The target is a diguanylate cyclase from Paenibacillus.

Target sequence: MNEQPNKRRFFRLKLQRPLGAELRMVGVHDSHTVTRTMKTALLDLSAGGARFIATGPLPDEKHLLVELRFTALGRDYKPLGVIVRTVDTGGHPQYCAQFSLDEQDTATLASVINQLSIKLRRSPVLSSCSFVPEEELEGLGPF

Starting binder, a 65-residue minibinder: SPEFEEMLVRAARQFLRNLGKTLDRLARDPGGPTAEEDRAYAERLQYAIGFIIENFPDAAERALQ

Here is the predicted structure of the unmutated complex.
Amino acid sequence: MNEQPNKRRFFRLKLQRPLGAELRMVGVHDSHTVTRTMKTALLDLSAGGARFIATGPLPDEKHLLVELRFTALGRDYKPLGVIVRTVDTGGHPQYCAQFSLDEQDTATLASVINQLSIKLRRSPVLSSCSFVPEEELEGLGPF
Amino acid sequence: SPEFEEMLVRAARQFLRNLGKTLDRLARDPGGPTAEEDRAYAERLQYAIGFIIENFPDAAERALQ
Repeated sequence: MNEQPNKRRFFRLKLQRPLGAELRMVGVHDSHTVTRTMKTALLDLSAGGARFIATGPLPDEKHLLVELRFTALGRDYKPLGVIVRTVDTGGHPQYCAQFSLDEQDTATLASVINQLSIKLRRSPVLSSCSFVPEEELEGLGPF
Repeated sequence: SPEFEEMLVRAARQFLRNLGKTLDRLARDPGGPTAEEDRAYAERLQYAIGFIIENFPDAAERALQ
């Protein structure tokens, strides 16, 4: 959900190997509140948001509330946000979340993303991160 | 579940704080370079906060303490 390039606030890391994340979401489906946890795979990550593949469709809810949990460089992160866009790929759907964190958590996430971008130049996969294992990549479909 | 309630309490607290900051920024510079994005962001936060208040009032009450 980025606007013109000059309005982008955070470095966005593209992930050659998707980073596994656990999605927790709260929304409404057919007039009932829905709480769900599902496996997802991050394709892009910044301190302001993420684009990810979900293993199933999310409720068609305006501004669905989410938490994305993942491990990066040996630490766990669980940014909170809202879904702002969906992309129909014909396979597993993709979503974009916009994070809404306090200043400290934003700075911490930005720092680990910068460190990750440096380390990934030398090693495409790191055991200290929750990257999707090779045997699970086909389950994500084309992306 | 307790995990989802804690998630909702945290979300309400963080979203309310960020909504306040965003509305303050808009009031100070309503025609600024980030104003259109700030309005969209504020709308999303308002919607999410309203959703929590309407559907999870116990979590909303805890967030305000």

Every structure and outcome here comes from computation, and none has been measured in the laboratory.

## Variant 1

Q: Do the binder mutations E37A and Y47E leave predicted binding unchanged?

A: No, it falls sharply. On the binder's second helix, Y47 lies against target K62 and H63. Glutamate hydrogen-bonds to H63 but gives up K62, while A37 loses a faint contact with target Q98. The binder's Q14 and F15 also lose contacts. A hydrogen bond may be poor compensation for an aromatic ring, though either mutation could be responsible. The starting design remains the incumbent, the best so far.

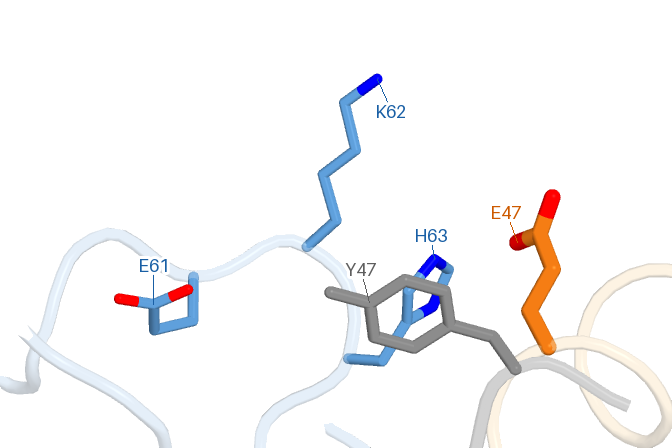
Y47E beside target E61, K62 and H63, with the old side chain gray, the new one orange and target residues blue. Only one of the repeated predictions is pictured each time, with dashes for its possible hydrogen bonds; the text follows the consensus of the predictions, so the two can differ.

## Variant 2

Q: Do L8R and Y41E together hurt or help predicted binding?

A: They hurt. L8, on the first helix, touches target V26. Arginine keeps that contact and adds backbone hydrogen bonds to target V26 and V28 and a salt bridge to D30, but sits near the target's positively charged R36. E41 retains tyrosine's hydrogen bond to target S100 without its packing against Q98 and S100. Repulsion and lost packing may outweigh the new polar contacts.

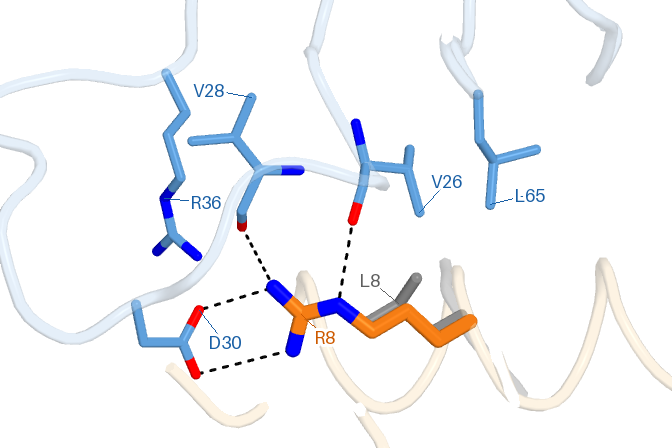
L8R with target V26, V28, D30, R36 and L65.

## Variant 3

Q: In which direction do E43Q and F51I push predicted binding?

A: Steeply downward. Both sit on the second helix. Neutral Q43 cannot keep glutamate's salt bridge to target K62. F51 covers target V26, G27 and V28, whereas the shorter, branched isoleucine leaves that patch and only grazes H63. Both losses plausibly matter.

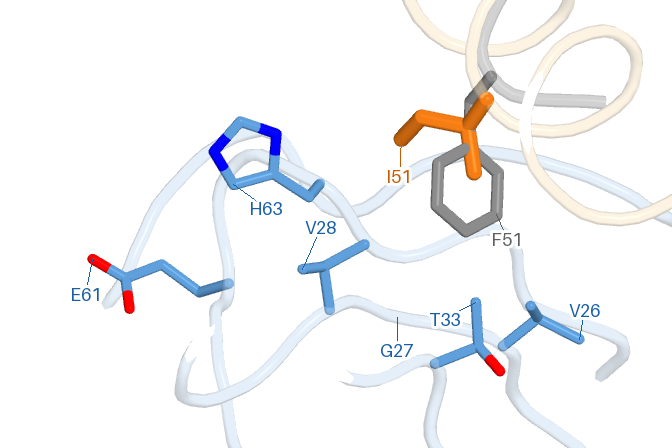
F51I with target V26, G27, V28, T33, E61 and H63.

## Variant 4

Q: What do L8F and Q14N do to predicted binding?

A: They impair it severely. In the incumbent's first helix, L8 meets target V26 and Q14 hydrogen-bonds to the backbone of target D102. The variant has no reliable docked arrangement, so crowding by phenylalanine and the shorter reach of asparagine are only possible explanations.

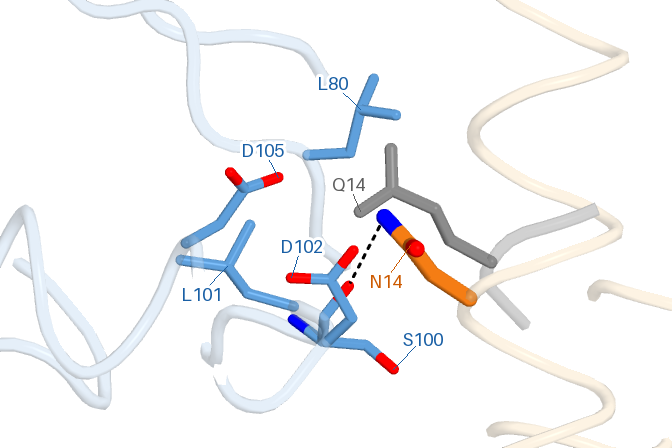
Q14N with target L80, S100, L101, D102 and D105.

## Variant 5

Q: Could you say whether M7L with L8I is a favourable change?

A: No, it is predicted to be very unfavourable. M7 extends from the first helix across target R24, L65, V66, E67 and L80, and leucine retains only E67 and L80. I8 still meets target V26. The binder's D38 gains a salt bridge to target R9, but its Q14, F15 and I52 lose contacts. Branched leucine seems unable to follow the surface as methionine does.

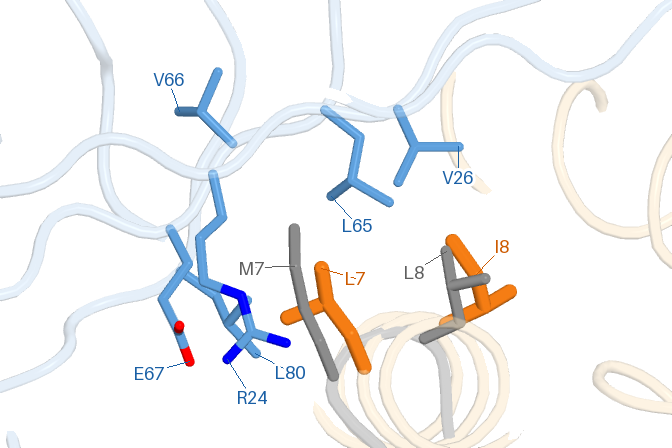
M7L and L8I with target R24, V26, L65, V66, E67 and L80.

## Variant 6

Q: Following M7L and F15W, how does the binder compare with the incumbent?

A: It is predicted to bind far worse. Both mutations replace broad first-helix contacts: M7 spans the target from R24 to L80, and F15 rests against target L65, L80, G81 and S100. Tryptophan may be too bulky there, but the variant cannot be placed with confidence, and M7L could suffice to explain the drop.

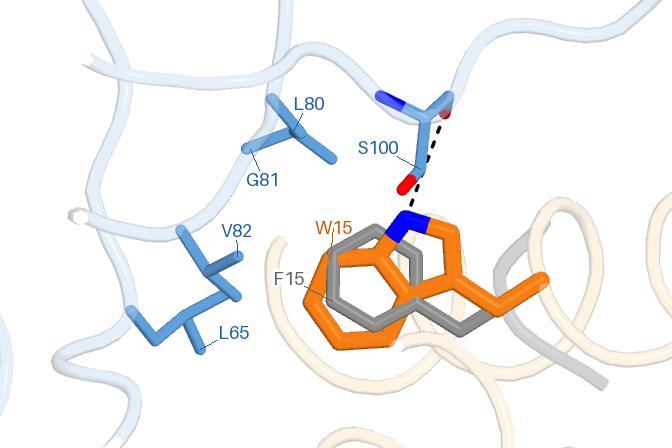
F15W with target L65, L80, G81, V82 and S100.

## Variant 7

Q: Do E36A and A48V leave predicted binding unchanged?

A: No, it goes up. Binder position 36 makes no lasting target contact before or after. Further along the second helix, A48 only brushes target V82, while valine reaches L65, a contact the binder's I52 now loses. Binder Q14 shifts its hydrogen bond from the target's D102 backbone to that of S100, and binder K21 loses its salt bridge to target E103. Better hydrophobic filling by V48 is the likelier cause, though it is not isolated. Both mutations enter the new incumbent.

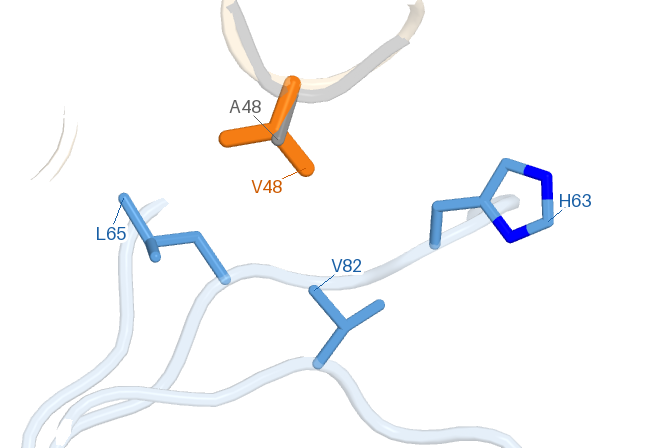
A48V with target H63, L65 and V82.

## Variant 8

Q: Do F4S and R10H hurt or help predicted binding?

A: They hurt badly. Near the start of the first helix, F4 contacts target R24, V26, T35 and R36, whereas serine offers just a hydrogen bond to T35. R10 forms a salt bridge with target E67 and a hydrogen bond to the K78 backbone, despite K78's like charge. Shorter, mostly neutral histidine keeps only the contact with target L80. Losing both a ring and a charge pair probably explains the fall.

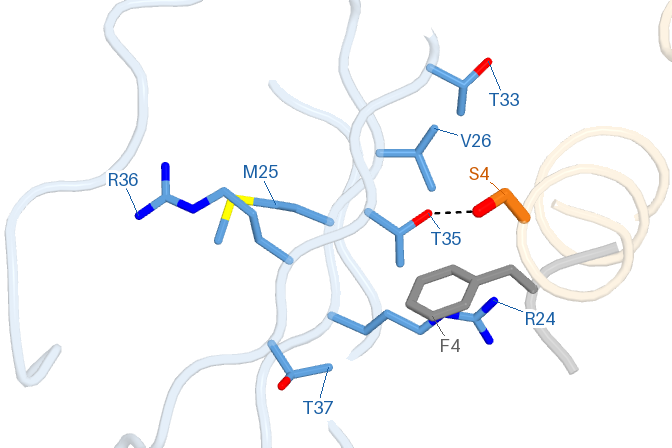
F4S with target R24, M25, V26, T33, T35, R36 and T37.

## Variant 9

Q: In which direction do D24N and E37R push predicted binding?

A: Far downward. The binder's D24, on the first helix, has no stable target contact, and asparagine merely skims target E67. On the second helix, R37 loses the hydrogen bond that E37 makes to target N6 in the incumbent. The binder also shifts position. These small contact changes do not readily explain so large a drop.

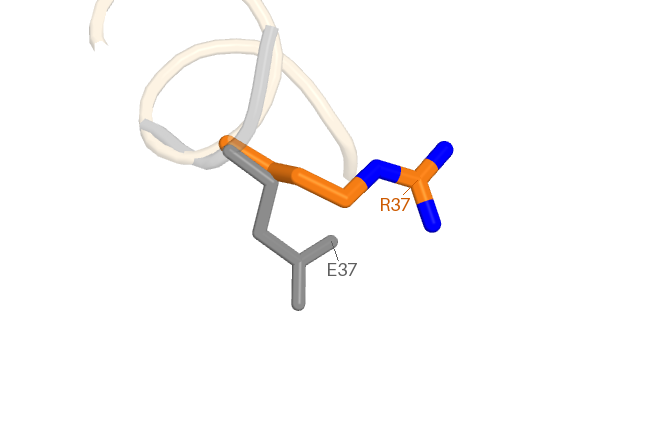
E37R, with the old binder laid onto the new pose and no target residue close enough to draw.

## Variant 10

Q: What do M7E and N55L do to predicted binding?

A: They greatly impair it. N55, late in the second helix, touches target T33, and M7 lies among target residues including V26, L65, E67 and L80. No trustworthy pose emerges for the variant. A negative charge among hydrophobic side chains and beside E67 is a plausible liability, but N55L may contribute too.

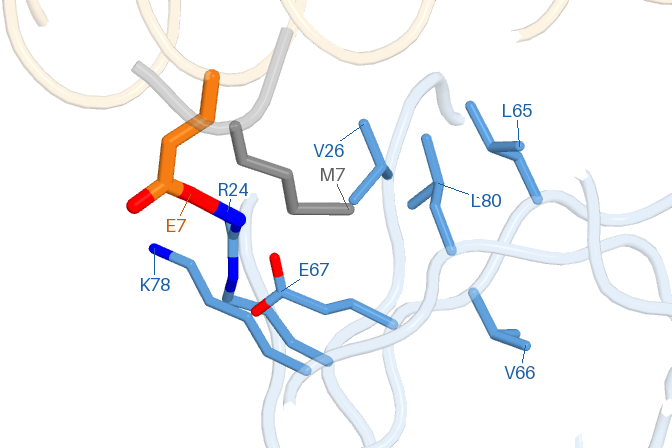
M7E with target R24, V26, L65, V66, E67, K78 and L80.

## Variant 11

Q: Is L16S with F51M a favourable change?

A: Yes, the prediction is favourable. Position 16, on the first helix, has no persistent target contact as either residue. M51 keeps phenylalanine's contacts with target V26 and V28, trading G27 for L65. A long, flexible side chain may fit this hydrophobic patch better than a ring or the shorter isoleucine, although an indirect effect of L16S cannot be excluded. Both mutations are carried into the new incumbent.

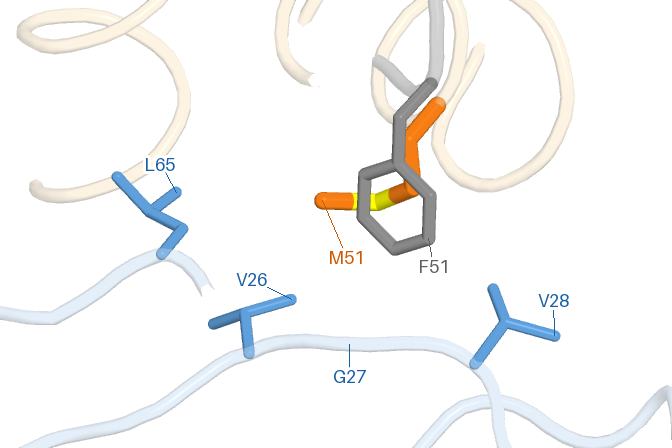
F51M with target V26, G27, V28 and L65.

## Variant 12

Q: Following N18I and E37D, how does the binder compare with the incumbent?

A: It is predicted to bind comparably. N18, on the first helix, hydrogen-bonds to target S100 and the L101 backbone, and isoleucine instead nestles against both residues. D37 touches target P5 as E37 does. Binder R17 gains a salt bridge to target D102, while binder F15 and Y41 lose some packing. Gains and losses appear to cancel, and the incumbent stays.

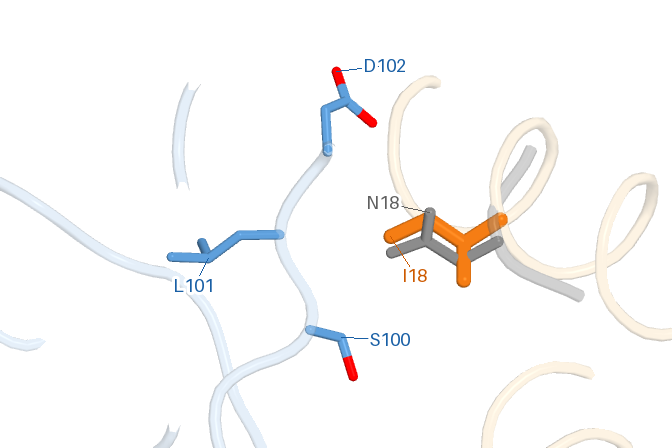
N18I with target S100, L101 and D102.

## Variant 13

Q: Do M7Q and R25W leave predicted binding unchanged?

A: No, it drops heavily. Q7 hydrogen-bonds to the target's K78 backbone but keeps only L80 from methionine's broad footprint. Further along the first helix, W25 meets target Q4, where arginine has no steady partner. The binder shifts, forming new salt bridges but pulling its F4 away from target T35 and R36. Glutamine is close to methionine in length, so its polarity may be the problem, though W25 could also drive the shift.

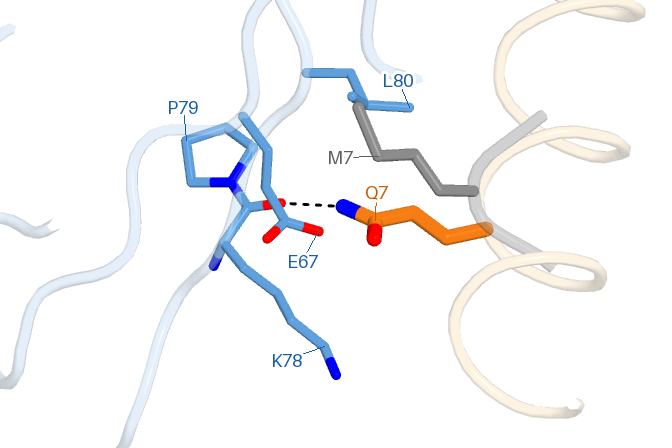
M7Q, with the old binder laid onto the new pose, beside target E67, K78, P79 and L80.

## Variant 14

Q: Do E3D and E6F hurt or help predicted binding?

A: Neither. At the start of the first helix, E3 leans on target R24, which the shorter aspartate hardly reaches. Position 6 makes no regular target contact as glutamate or phenylalanine. Both positions seem peripheral, and the incumbent is retained.

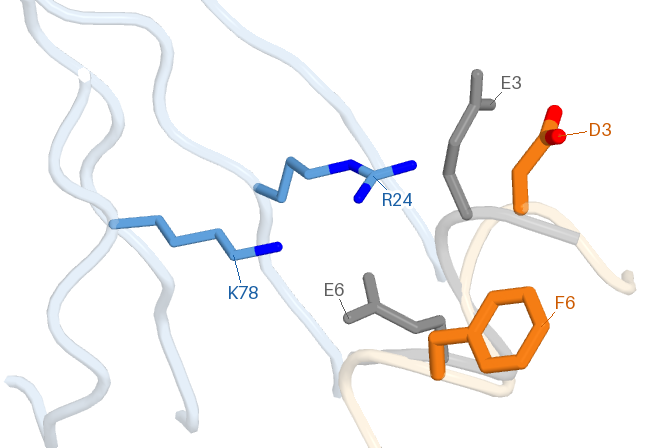
E3D and E6F with target R24 and K78.

## Variant 15

Q: In which direction do M7F and V48A push predicted binding?

A: Strongly downward. F7 keeps all of methionine's target partners and adds M25. A48 withdraws from target L65 and only brushes V82, while binder I52 regains L65. This fits a useful role for V48, but the rigid ring at position 7 might also be strained in a way the contacts do not reveal.

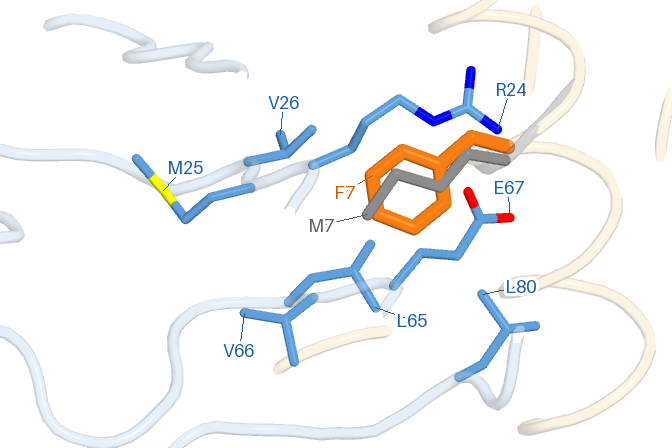
M7F with target R24, M25, V26, L65, V66, E67 and L80.

## Variant 16

Q: What do R10E and M51W do to predicted binding?

A: They impair it greatly. E10 loses arginine's salt bridge to target E67 and hydrogen bond to the K78 backbone, keeping only the L80 contact. W51 covers target V26, G27 and V28 as phenylalanine does, but gives up methionine's contact with L65. Binder F4 and Q14 lose contacts too. Both the charge reversal and the larger ring are plausible causes.

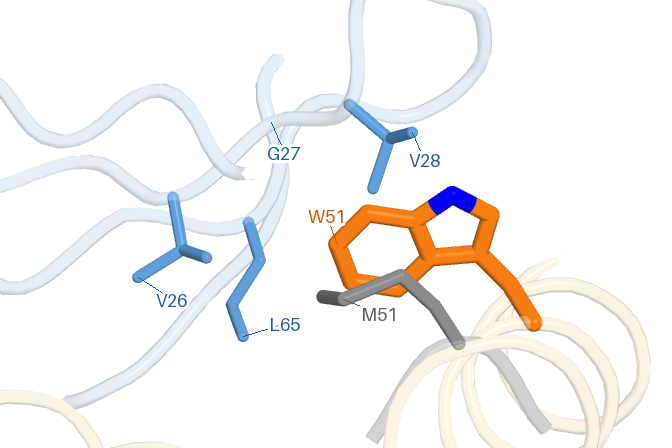
M51W with target V26, G27, V28 and L65.

## Variant 17

Q: Would M7L with A11L be a favourable change?

A: No, it is predicted to be highly unfavourable. A11 sits one helical turn from M7, and both contact target L65. Leucine may overfill the space alanine occupies, but the variant's placement is too uncertain to tell, and the other variants containing M7L also fare poorly.

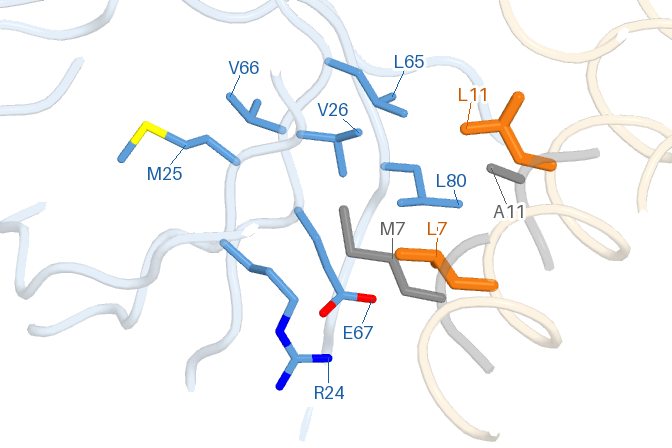
M7L and A11L with target R24, M25, V26, L65, V66, E67 and L80.

## What the target wants

The best design overall is variant 11, carrying L16S, E36A, A48V and F51M. It is predicted to bind far better than the start, with a confidently modelled interface.

Final sequence: SPEFEEMLVRAARQFSRNLGKTLDRLARDPGGPTAAEDRAYAERLQYVIGMIIENFPDAAERALQ

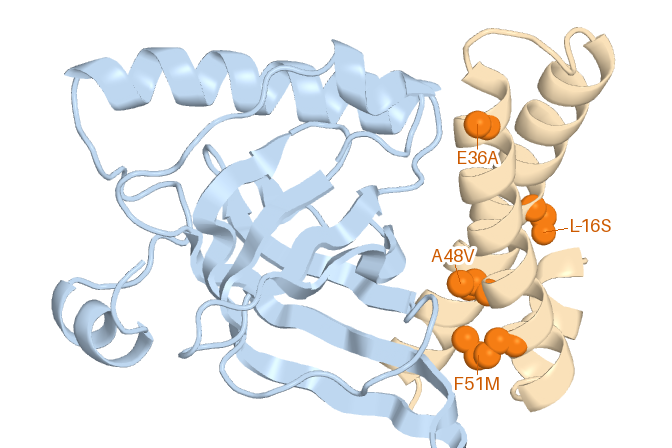
The whole final complex, with the target pale blue, the binder pale orange and side chains that differ from the start as orange spheres.

The predictions favor close hydrophobic coverage of the target's strands around V26, L65 and L80. On the binder, that means flexible methionine at 7 and 51, phenylalanine at 4 and 15, leucine at 8, small alanine at 11 and valine at 48. Every variant replacing M7 is predicted to bind far worse, whether the substitute is branched, aromatic, polar or charged.

Around that core, they favor keeping binder R10 paired with target E67, binder E43 and Y47 against target K62, and binder Q14 and Y41 beside target S100. Binder positions 3, 6 and 18 appear more tolerant, and position 37 accepts aspartate.

The changes to avoid, on these predictions, are trading broad packing for an isolated hydrogen bond, removing the salt bridges to target E67 and K62, and adding bulk where the fit is already close. Because the mutations come in pairs, each single-position preference remains an inference.